The target is an SRPBCC domain-containing protein from the Bacteroidota/Chlorobiota group.

Target sequence: MKKSDPPIVIKTSFDIGTATLWKALTHLPEMKNWYFEMLEAFEARKGFKTSFKVNSEDRTFTHIWEVTEVVPGEKITYSWHFEEYPGSSTSTFEISGTDHQSELVLTVWVQEDFPPGIPEFKRESCIGGWEYFLHGNLKNYLSA

Starting nanobody, numbered sequentially along the chain: EVQLVESGGGLVQAGGSLRLSCVASGITGGLKHMAWYRQPPGNERDWVATIIHDRTAYADSVKGRFTVSRDNAKNTLYLQMNSLEPEDTATYYCWDILRDIWGQGTLVTVSS

Predicted structure:
């Protein structure tokens, strides 16, 4: 993941309304069902900070998030870095649609380069992880 | 149906400038998530620049020399290319990322 790579852009469509999608993206109990179970706190409010740990193989990734932009019901951006490694990115979730159909567009921008020797920071791994969350978990969660 | 057509390519001497255009037809909702790629002769397509809303990003090889911009009133994406080098010789393509539609390309040749 480098500043010199194109941003990651992933689109996902749902048969539920934008209010339901917004709640799934921003309400902690829902986020724990499809996103990160170990999330301890989250509020869709500019300046809100949260931290949680994820273990992958023999590495620990202490996620540090700060919400940097919120347009209620439409868009949220948070910054993303790790205590253990250099590198940082932002993730923006944009939603559009109706009361019964919605679209989610995720855009990931690298702000500072991530280490090239860490498998979890390879671009293909990050894309695969986002597809797992958005095309897999979130879609299944909202299709009940 | 949505179509993208690039123009503005041609032959230019090293150090020169060109402005490429990508005109979109058959669209609604504007050109919000757009990119430029280029394919040098005998090589794969390489990323050049991306514009998403008002944010831009550039490949290291073009940063500081190329500027991507958009005119929503004309449904047109631009690539301003300055200080051109022979290594910039390629066919340039625009890409509508979310619709996954490519233009046909416009050839840029930079001679020394």
């Amino acid at each position: 993941m480098k500043k010199s790579d194109p941003p990651i852009v992933i689109k996902t469509s749902f048969d539920i309304g934008t209010a339901t999608l917004w709640k799934a993206l921003t309400h902690l109990p829902e986020m724990k069902n499809w996103y990160f179970e170990m999330l301890e706190a989250f509020e869709a409010r500019k300046g809100f900070k949260t931290s949680f740990k994820v273990n992958s193989e023999d590495r620990t990734f202490t996620h540090i998030w700060e919400v940097t932009e919120v347009v209620p019901g439409e868009k949220i951006t948070y910054s993303w870095h790790f205590e253990e490694y250099p590198g940082s990115s932002t993730s923006t979730f944009e939603i559009s649609g109706t009361d019964h159909q919605s679209e989610l567009v995720l855009t990931v921008w690298v702000q500072e380069d991530f280490p090239p020797g860490i498998p979890e920071f390879k671009r293909e791994s990050c894309i695969g992880g986002w597809e797992y969350f958005l095309h897999g978990n979130l879609k299944n969660y909202l299709s009940a | 149906e949505v179509q993208l057509v690039e123009s503005g390519g041609g032959l230019v001497q090293a150090g020169g400038s060109l402005r490429l255009s990508c005109v979109a037809s058959g669209i609604t909702g504007g050109l919000k998530h757009m990119a430029w790629y280029r394919q040098p002769p005998g090589n794969e397509r390489d990323w050049v620049a991306t514009i998403i809303h008002d944010r831009t990003a550039y490949a290291d090889s073009v940063k500081g020399r190329f500027t991507v911009s958009r005119d929503n009133a004309k449904n047109t994406l631009y690539l301003q290319m300055n200080s051109l080098e022979p290594e910039d010789t390629a066919t340039y393509y625009c890409w509508d990322i979310l619709r996954d539609i490519w233009g046909q390309g416009t050839l840029v040749t930079v001679s020394s």

Every structure and outcome here reflects how a predictive model sees the interface, and none comes from an experiment.

## Variant 1: T50L and R55K

Two mutations in the nanobody's CDR2, T50L and R55K, are together strongly disfavored by the calculation. In the parent, here the starting design, Thr50 rests against the target's Pro7, while Arg55 hydrogen-bonds to the target's Thr90 and lies against its Trp109. The variant has no reliable bound pose, so there are no new contacts to compare. Leucine may crowd the proline, and lysine lacks arginine's flat, multiply hydrogen-bonding tip, but the pair does not reveal which matters.

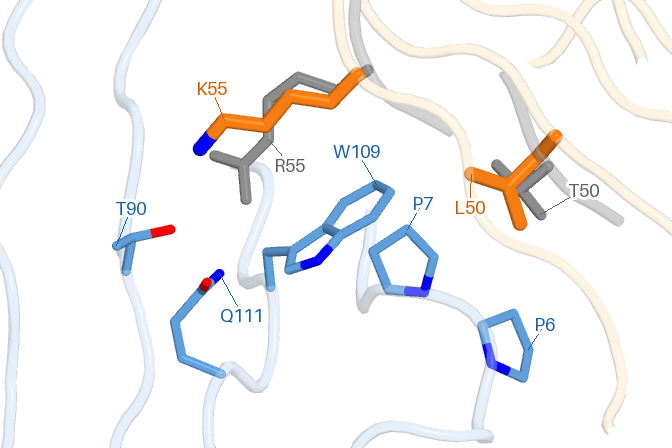
T50L and R55K near the target's Pro7, Thr90 and Trp109, with old side chains in gray, new ones in orange and target residues in blue. Each close-up shows one of several predicted models, with close polar atoms joined by dashes; some don't hold up in repeat predictions, and the text doesn't count them.

## Variant 2: T50F

The calculation also strongly disfavors T50F, made on its own. Where the small threonine meets the target's Pro7, phenylalanine leaves the model unable to place the nanobody with confidence. Aromatic rings often stack well on proline, but they need room to do so. Both larger residues tried here accompany a lost pose, which suggests a tight space, and Thr50 stays.

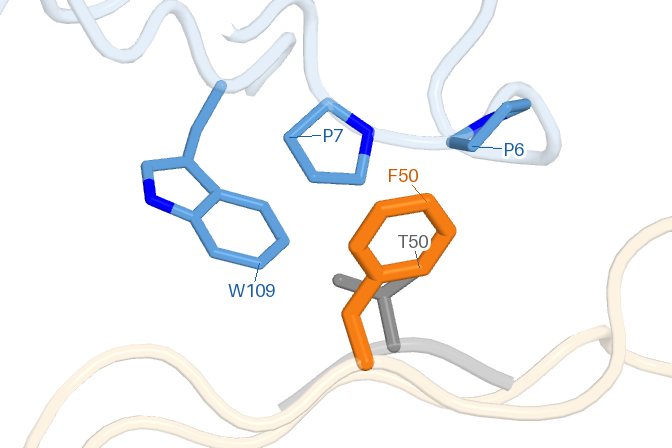
T50F beside the target's Pro6, Pro7 and Trp109.

## Variant 3: H53D and L98I

Combining H53D in CDR2 with L98I in CDR3 is favored, and this variant becomes the parent. His53 touches and hydrogen-bonds to the target's Glu94. Asp53 instead forms a salt bridge with the target's Lys75, at the price of bringing a negative charge close to Glu94.

Ile98 keeps leucine's backbone hydrogen bond to the target's Lys11 and its contact with Val105, though it no longer packs against Lys11. The nanobody's framework Asp60 also loses touch with the target's Ser4. The salt bridge could account for the gain, as could isoleucine's branched shape, but neither mutation is tested alone.

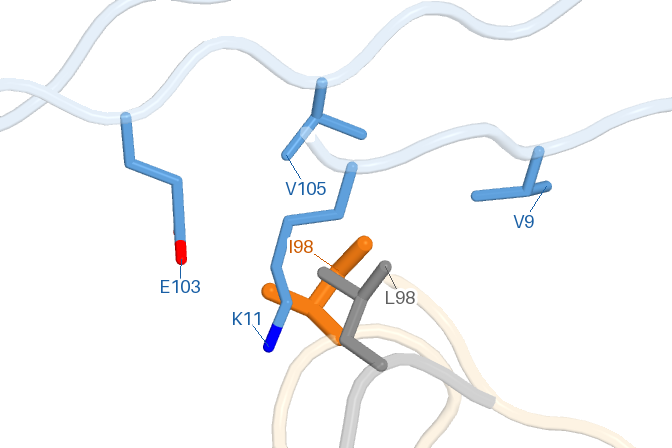
L98I among the target's Val9, Lys11, Glu103 and Val105.

## Variant 4: G30P and R55Q

G30P in CDR1 and R55Q in CDR2 are favored as a pair, and both are carried forward. In this parent, Arg55 only lies against the target's Trp109, without its earlier bond to Thr90. Gln55 preserves that packing and adds a hydrogen bond to the tryptophan, which suits a neutral amide beside a ring that has both a broad face and a polar NH.

Neither glycine nor proline at position 30 makes a lasting contact with the target. Proline might help indirectly by stiffening the loop, so the new hydrogen bond cannot take all the credit.

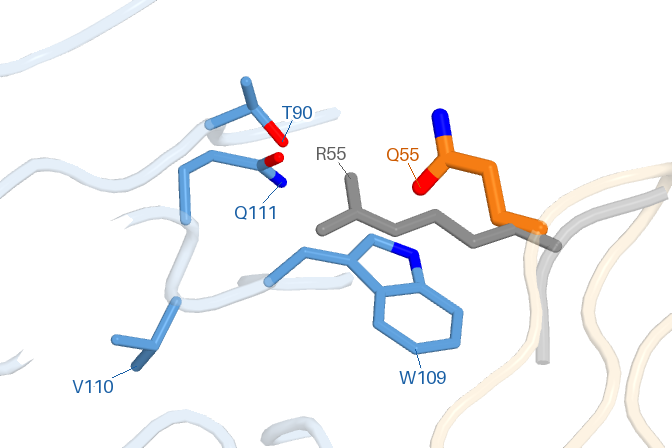
R55Q with the target's Thr90, Trp109, Val110 and Gln111.

## Variant 5: A57L and Y58D

Changing two CDR2 neighbors, with A57L and Y58D, is heavily disfavored. The parent's Ala57 sits against the target's Trp109, and Tyr58 just grazes its Lys3 and Ser4. No dependable pose emerges for the variant. Leucine may be too broad for the alanine's place, while aspartate removes an aromatic ring that could support the nanobody's own structure and adds a charge in its stead.

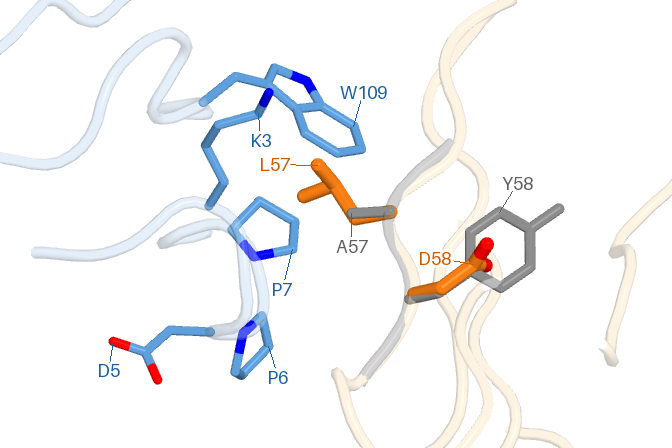
A57L and Y58D, laid onto the parent's pose, near the target's Lys3, Asp5, Pro7 and Trp109.

## Variant 6: Y58F and I97R

The calculation strongly disfavors Y58F in CDR2 together with I97R in CDR3. The parent's light touch from Tyr58 and the hydrophobic contact between Ile97 and the target's Val9 give way to an uncertain pose. Phenylalanine removes only a hydroxyl, whereas arginine puts a long, charged side chain against a nonpolar one. That makes I97R the likelier cause, although both variants that alter Tyr58 lose the pose, so its hydroxyl may matter too.

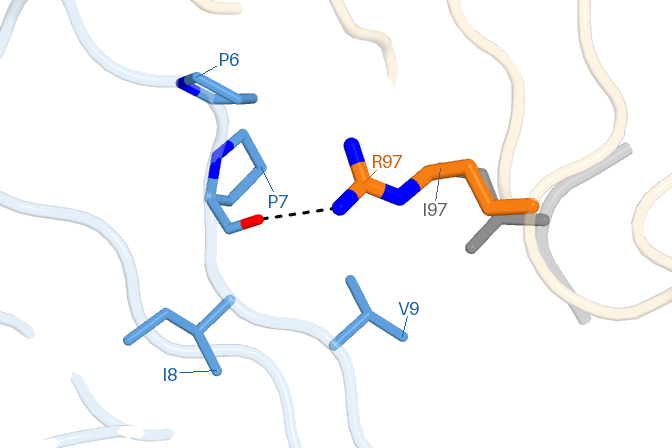
I97R next to the target's Pro6, Pro7, Ile8 and Val9.

## Variant 7: H33N and I52N

Introducing two asparagines, through H33N in CDR1 and I52N in CDR2, is sharply disfavored. In the parent, His33 hydrogen-bonds to the target's Glu94 and packs against Val105, and Ile52 leans on the target's Trp109. With both replaced, the model finds no convincing binding mode. Asparagine can donate a hydrogen bond, but it offers little nonpolar surface, so a plausible reading is that the target's valine and tryptophan lose their cover.

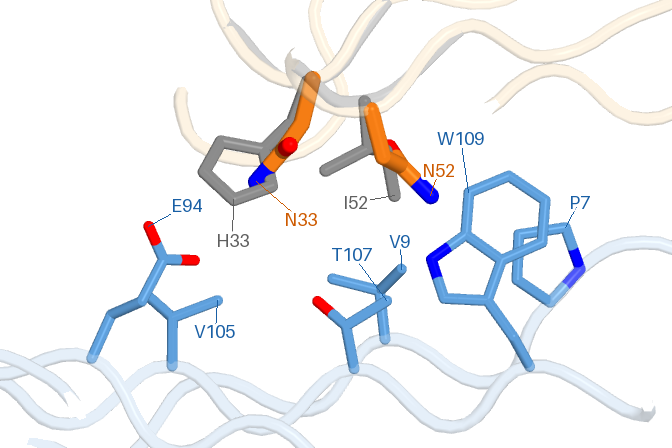
H33N and I52N, laid onto the parent's pose, facing the target's Glu94, Val105, Thr107 and Trp109.

## Variant 8: H33R

H33R alone is strongly disfavored by the calculation. Arginine looks like a natural partner for the target's Glu94, yet no trustworthy pose replaces the one in which histidine meets both Glu94 and Val105. The site may need a ring that covers the valine while presenting a hydrogen-bond donor to the glutamate. An opposite charge nearby is not enough to justify a mutation.

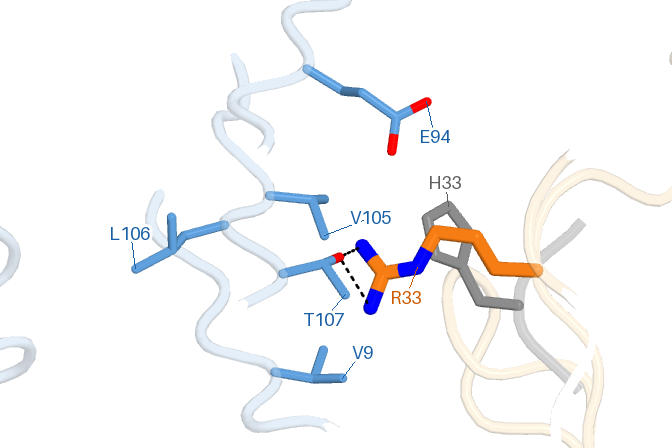
H33R near the target's Val9, Glu94, Val105 and Thr107.

## Variant 9: Q55E and I98L

Q55E, paired with the reversion I98L, is disfavored, so the parent stands. Glu55 makes the same kinds of contact with the target's Trp109 as glutamine does, both packing and hydrogen bonding. Leu98 keeps the backbone bond to the target's Lys11 and the contact with Val105, and even regains packing against Lys11.

These contacts do not explain the decline. Partly burying a charge beside tryptophan could be costly, or leucine could fit less well than isoleucine.

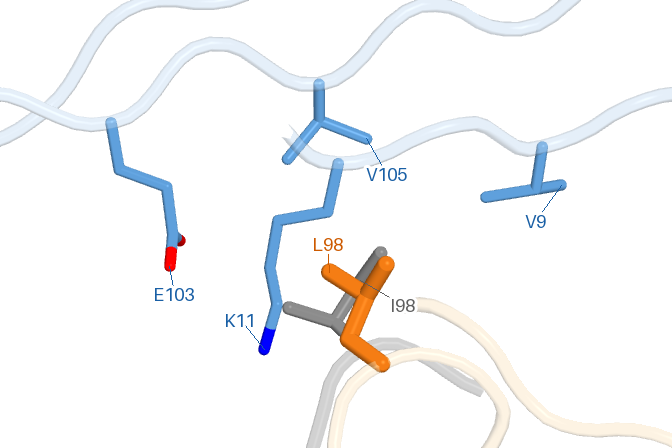
I98L with the target's Val9, Lys11, Glu103 and Val105.

## Variant 10: A57Y

The single mutation A57Y is strongly disfavored. Alanine's methyl group touches the target's Trp109 in the parent, but with tyrosine the nanobody has no well-defined placement. Because nothing else changes, the loss belongs to this position. Together with the earlier leucine variant, it suggests that a bulky, rigid or branched side chain has trouble fitting beside the tryptophan.

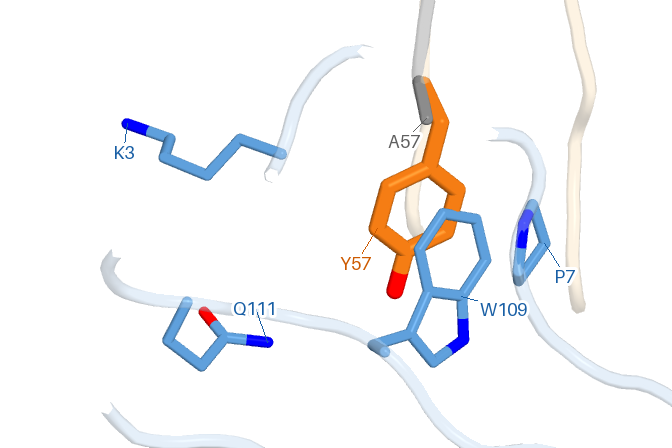
A57Y, laid onto the parent's pose, beside the target's Lys3, Pro7, Trp109 and Gln111.

## Variant 11: H33Y

The calculation favors H33Y, which gives the new parent. Like histidine, Tyr33 hydrogen-bonds to the target's Glu94 and packs against Val105. The gain belongs to this one mutation, although the unchanged contact pattern does not say why. Tyrosine's larger ring may cover the valine more fully, with its hydroxyl well placed for the carboxylate. That would fit the whole series here: histidine and tyrosine supply both a ring and a donor, whereas asparagine and arginine lack the ring.

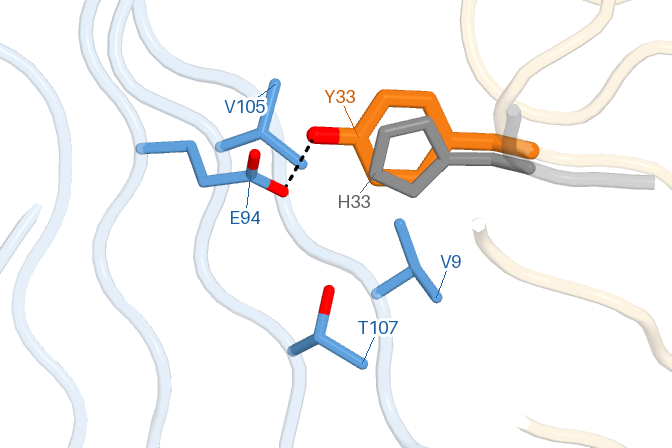
H33Y among the target's Val9, Glu94, Val105 and Thr107.

## Variant 12: Q55E and I98L with Tyr33

Made in the Tyr33 parent, Q55E and I98L are again disfavored. Glu55 reproduces glutamine's hydrogen bond and packing with the target's Trp109. Leu98 matches Ile98, which in this parent touches both Lys11 and Val105 of the target and retains its backbone bond. The nanobody's Tyr33 even picks up a contact with the target's Val9.

The repeat makes the penalty more credible without separating the two mutations. It also shows that an extra contact need not improve predicted binding.

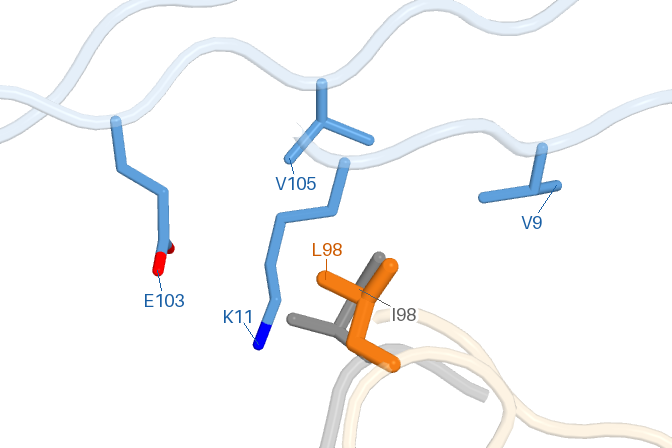
I98L in the Tyr33 background, with the target's Val9, Lys11, Glu103 and Val105.

## Variant 13: A57R and I98L

A57R combined with I98L is disfavored by the calculation, and neither is kept. Arg57 maintains alanine's contact with the target's Trp109 and adds hydrogen bonds to the backbone of its Lys3 and Val110. The pose survives, perhaps because a slender, flexible chain can find a way out where leucine and tyrosine cannot.

Meanwhile, Leu98 still packs against the target's Lys11 and Val105, but the backbone hydrogen bond to Lys11 disappears. That loss may outweigh the new bonds. Leucine kept this bond in earlier variants, so arginine may be nudging the nanobody out of position.

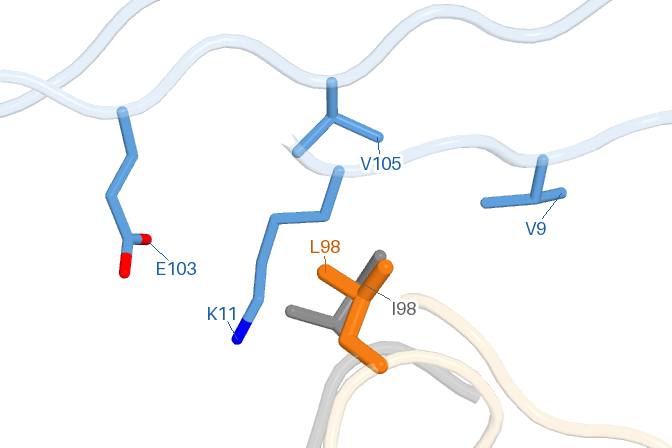
I98L from the A57R variant, near the target's Val9, Lys11, Glu103 and Val105.

## Variant 14: K32A and I52M

The pairing of K32A in CDR1 with I52M in CDR2 is heavily disfavored. The parent's Lys32 forms a salt bridge with the target's Glu94, and Ile52 fits against its Thr107 and Trp109. The variant cannot be docked with any certainty. Alanine removes a positive charge that may offset the closeness of the nanobody's Asp53 to Glu94, while methionine trades a compact, branched shape for a more flexible one. Either could be responsible.

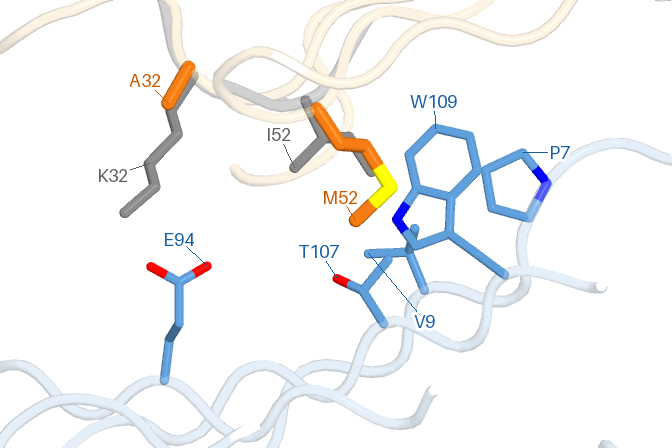
K32A and I52M, laid onto the parent's pose, near the target's Glu94, Thr107 and Trp109.

## Variant 15: D53N and I98T

D53N with I98T is neither favored nor disfavored to any clear degree, and the parent is retained. By this stage Asp53 no longer shows its salt bridge to the target's Lys75, only the like-charge approach to Glu94. Asn53 turns that into a hydrogen bond.

Thr98 preserves isoleucine's backbone bond to the target's Lys11 and its packing against Lys11 and Val105. Both side chains branch at the first carbon, which may be the shape this spot prefers. Both mutations could be neutral, or a gain at one could hide a loss at the other.

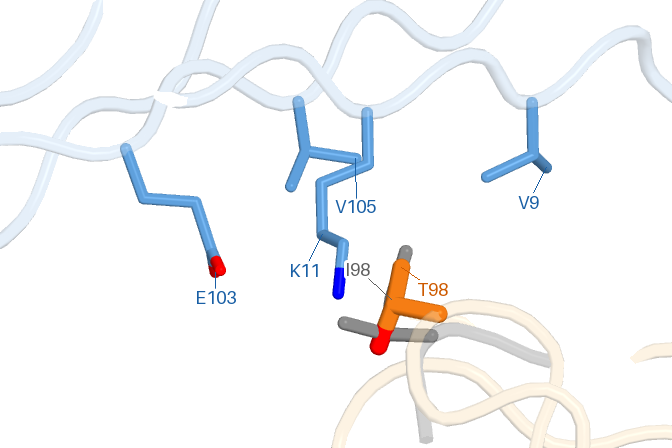
I98T beside the target's Val9, Lys11, Glu103 and Val105.

## The resulting design

The best design is variant 11, carrying G30P, H33Y, H53D, R55Q and L98I. The calculation strongly favors it over the starting nanobody, with moderate confidence in the predicted interface.

Final sequence: EVQLVESGGGLVQAGGSLRLSCVASGITGPLKYMAWYRQPPGNERDWVATIIDDQTAYADSVKGRFTVSRDNAKNTLYLQMNSLEPEDTATYYCWDIIRDIWGQGTLVTVSS

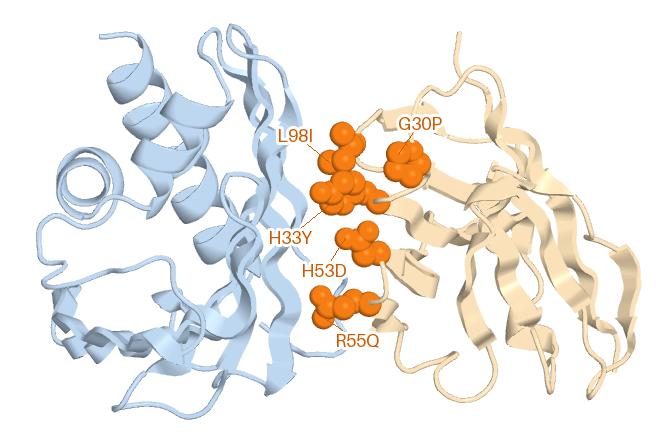
The whole final complex, with the target in pale blue, the nanobody in pale orange and the side chains that differ from the start as orange spheres.

## What this target wants

The predictions favor close-fitting cover of the target's strand residues Val9, Val105, Thr107 and Trp109, with polar partners for Glu94. On the nanobody, that means an aromatic hydrogen-bond donor at 33, preferably tyrosine, beside a Lys32 that pairs with the glutamate. Around the target's Trp109, the favored design uses branched, nonpolar Ile52, neutral Gln55 and small Ala57. Framework Trp47 and compact Thr50 meet the target's loop from Ser4 to Pro7.

In CDR3, the predictions favor keeping hydrophobic Ile97 against the target's Val9 and a backbone hydrogen bond from position 98 to its Lys11. Isoleucine serves at 98 and threonine appears tolerated, while every return to leucine, always with another mutation, is disfavored. Position 53 accommodates aspartate or asparagine.

The clearest things to avoid are large aromatics at 50 and 57 and arginine at 33. Evidence from paired mutations also cautions against a charge at 97, glutamate at 55, and replacing Lys32, Ile52 or Tyr58.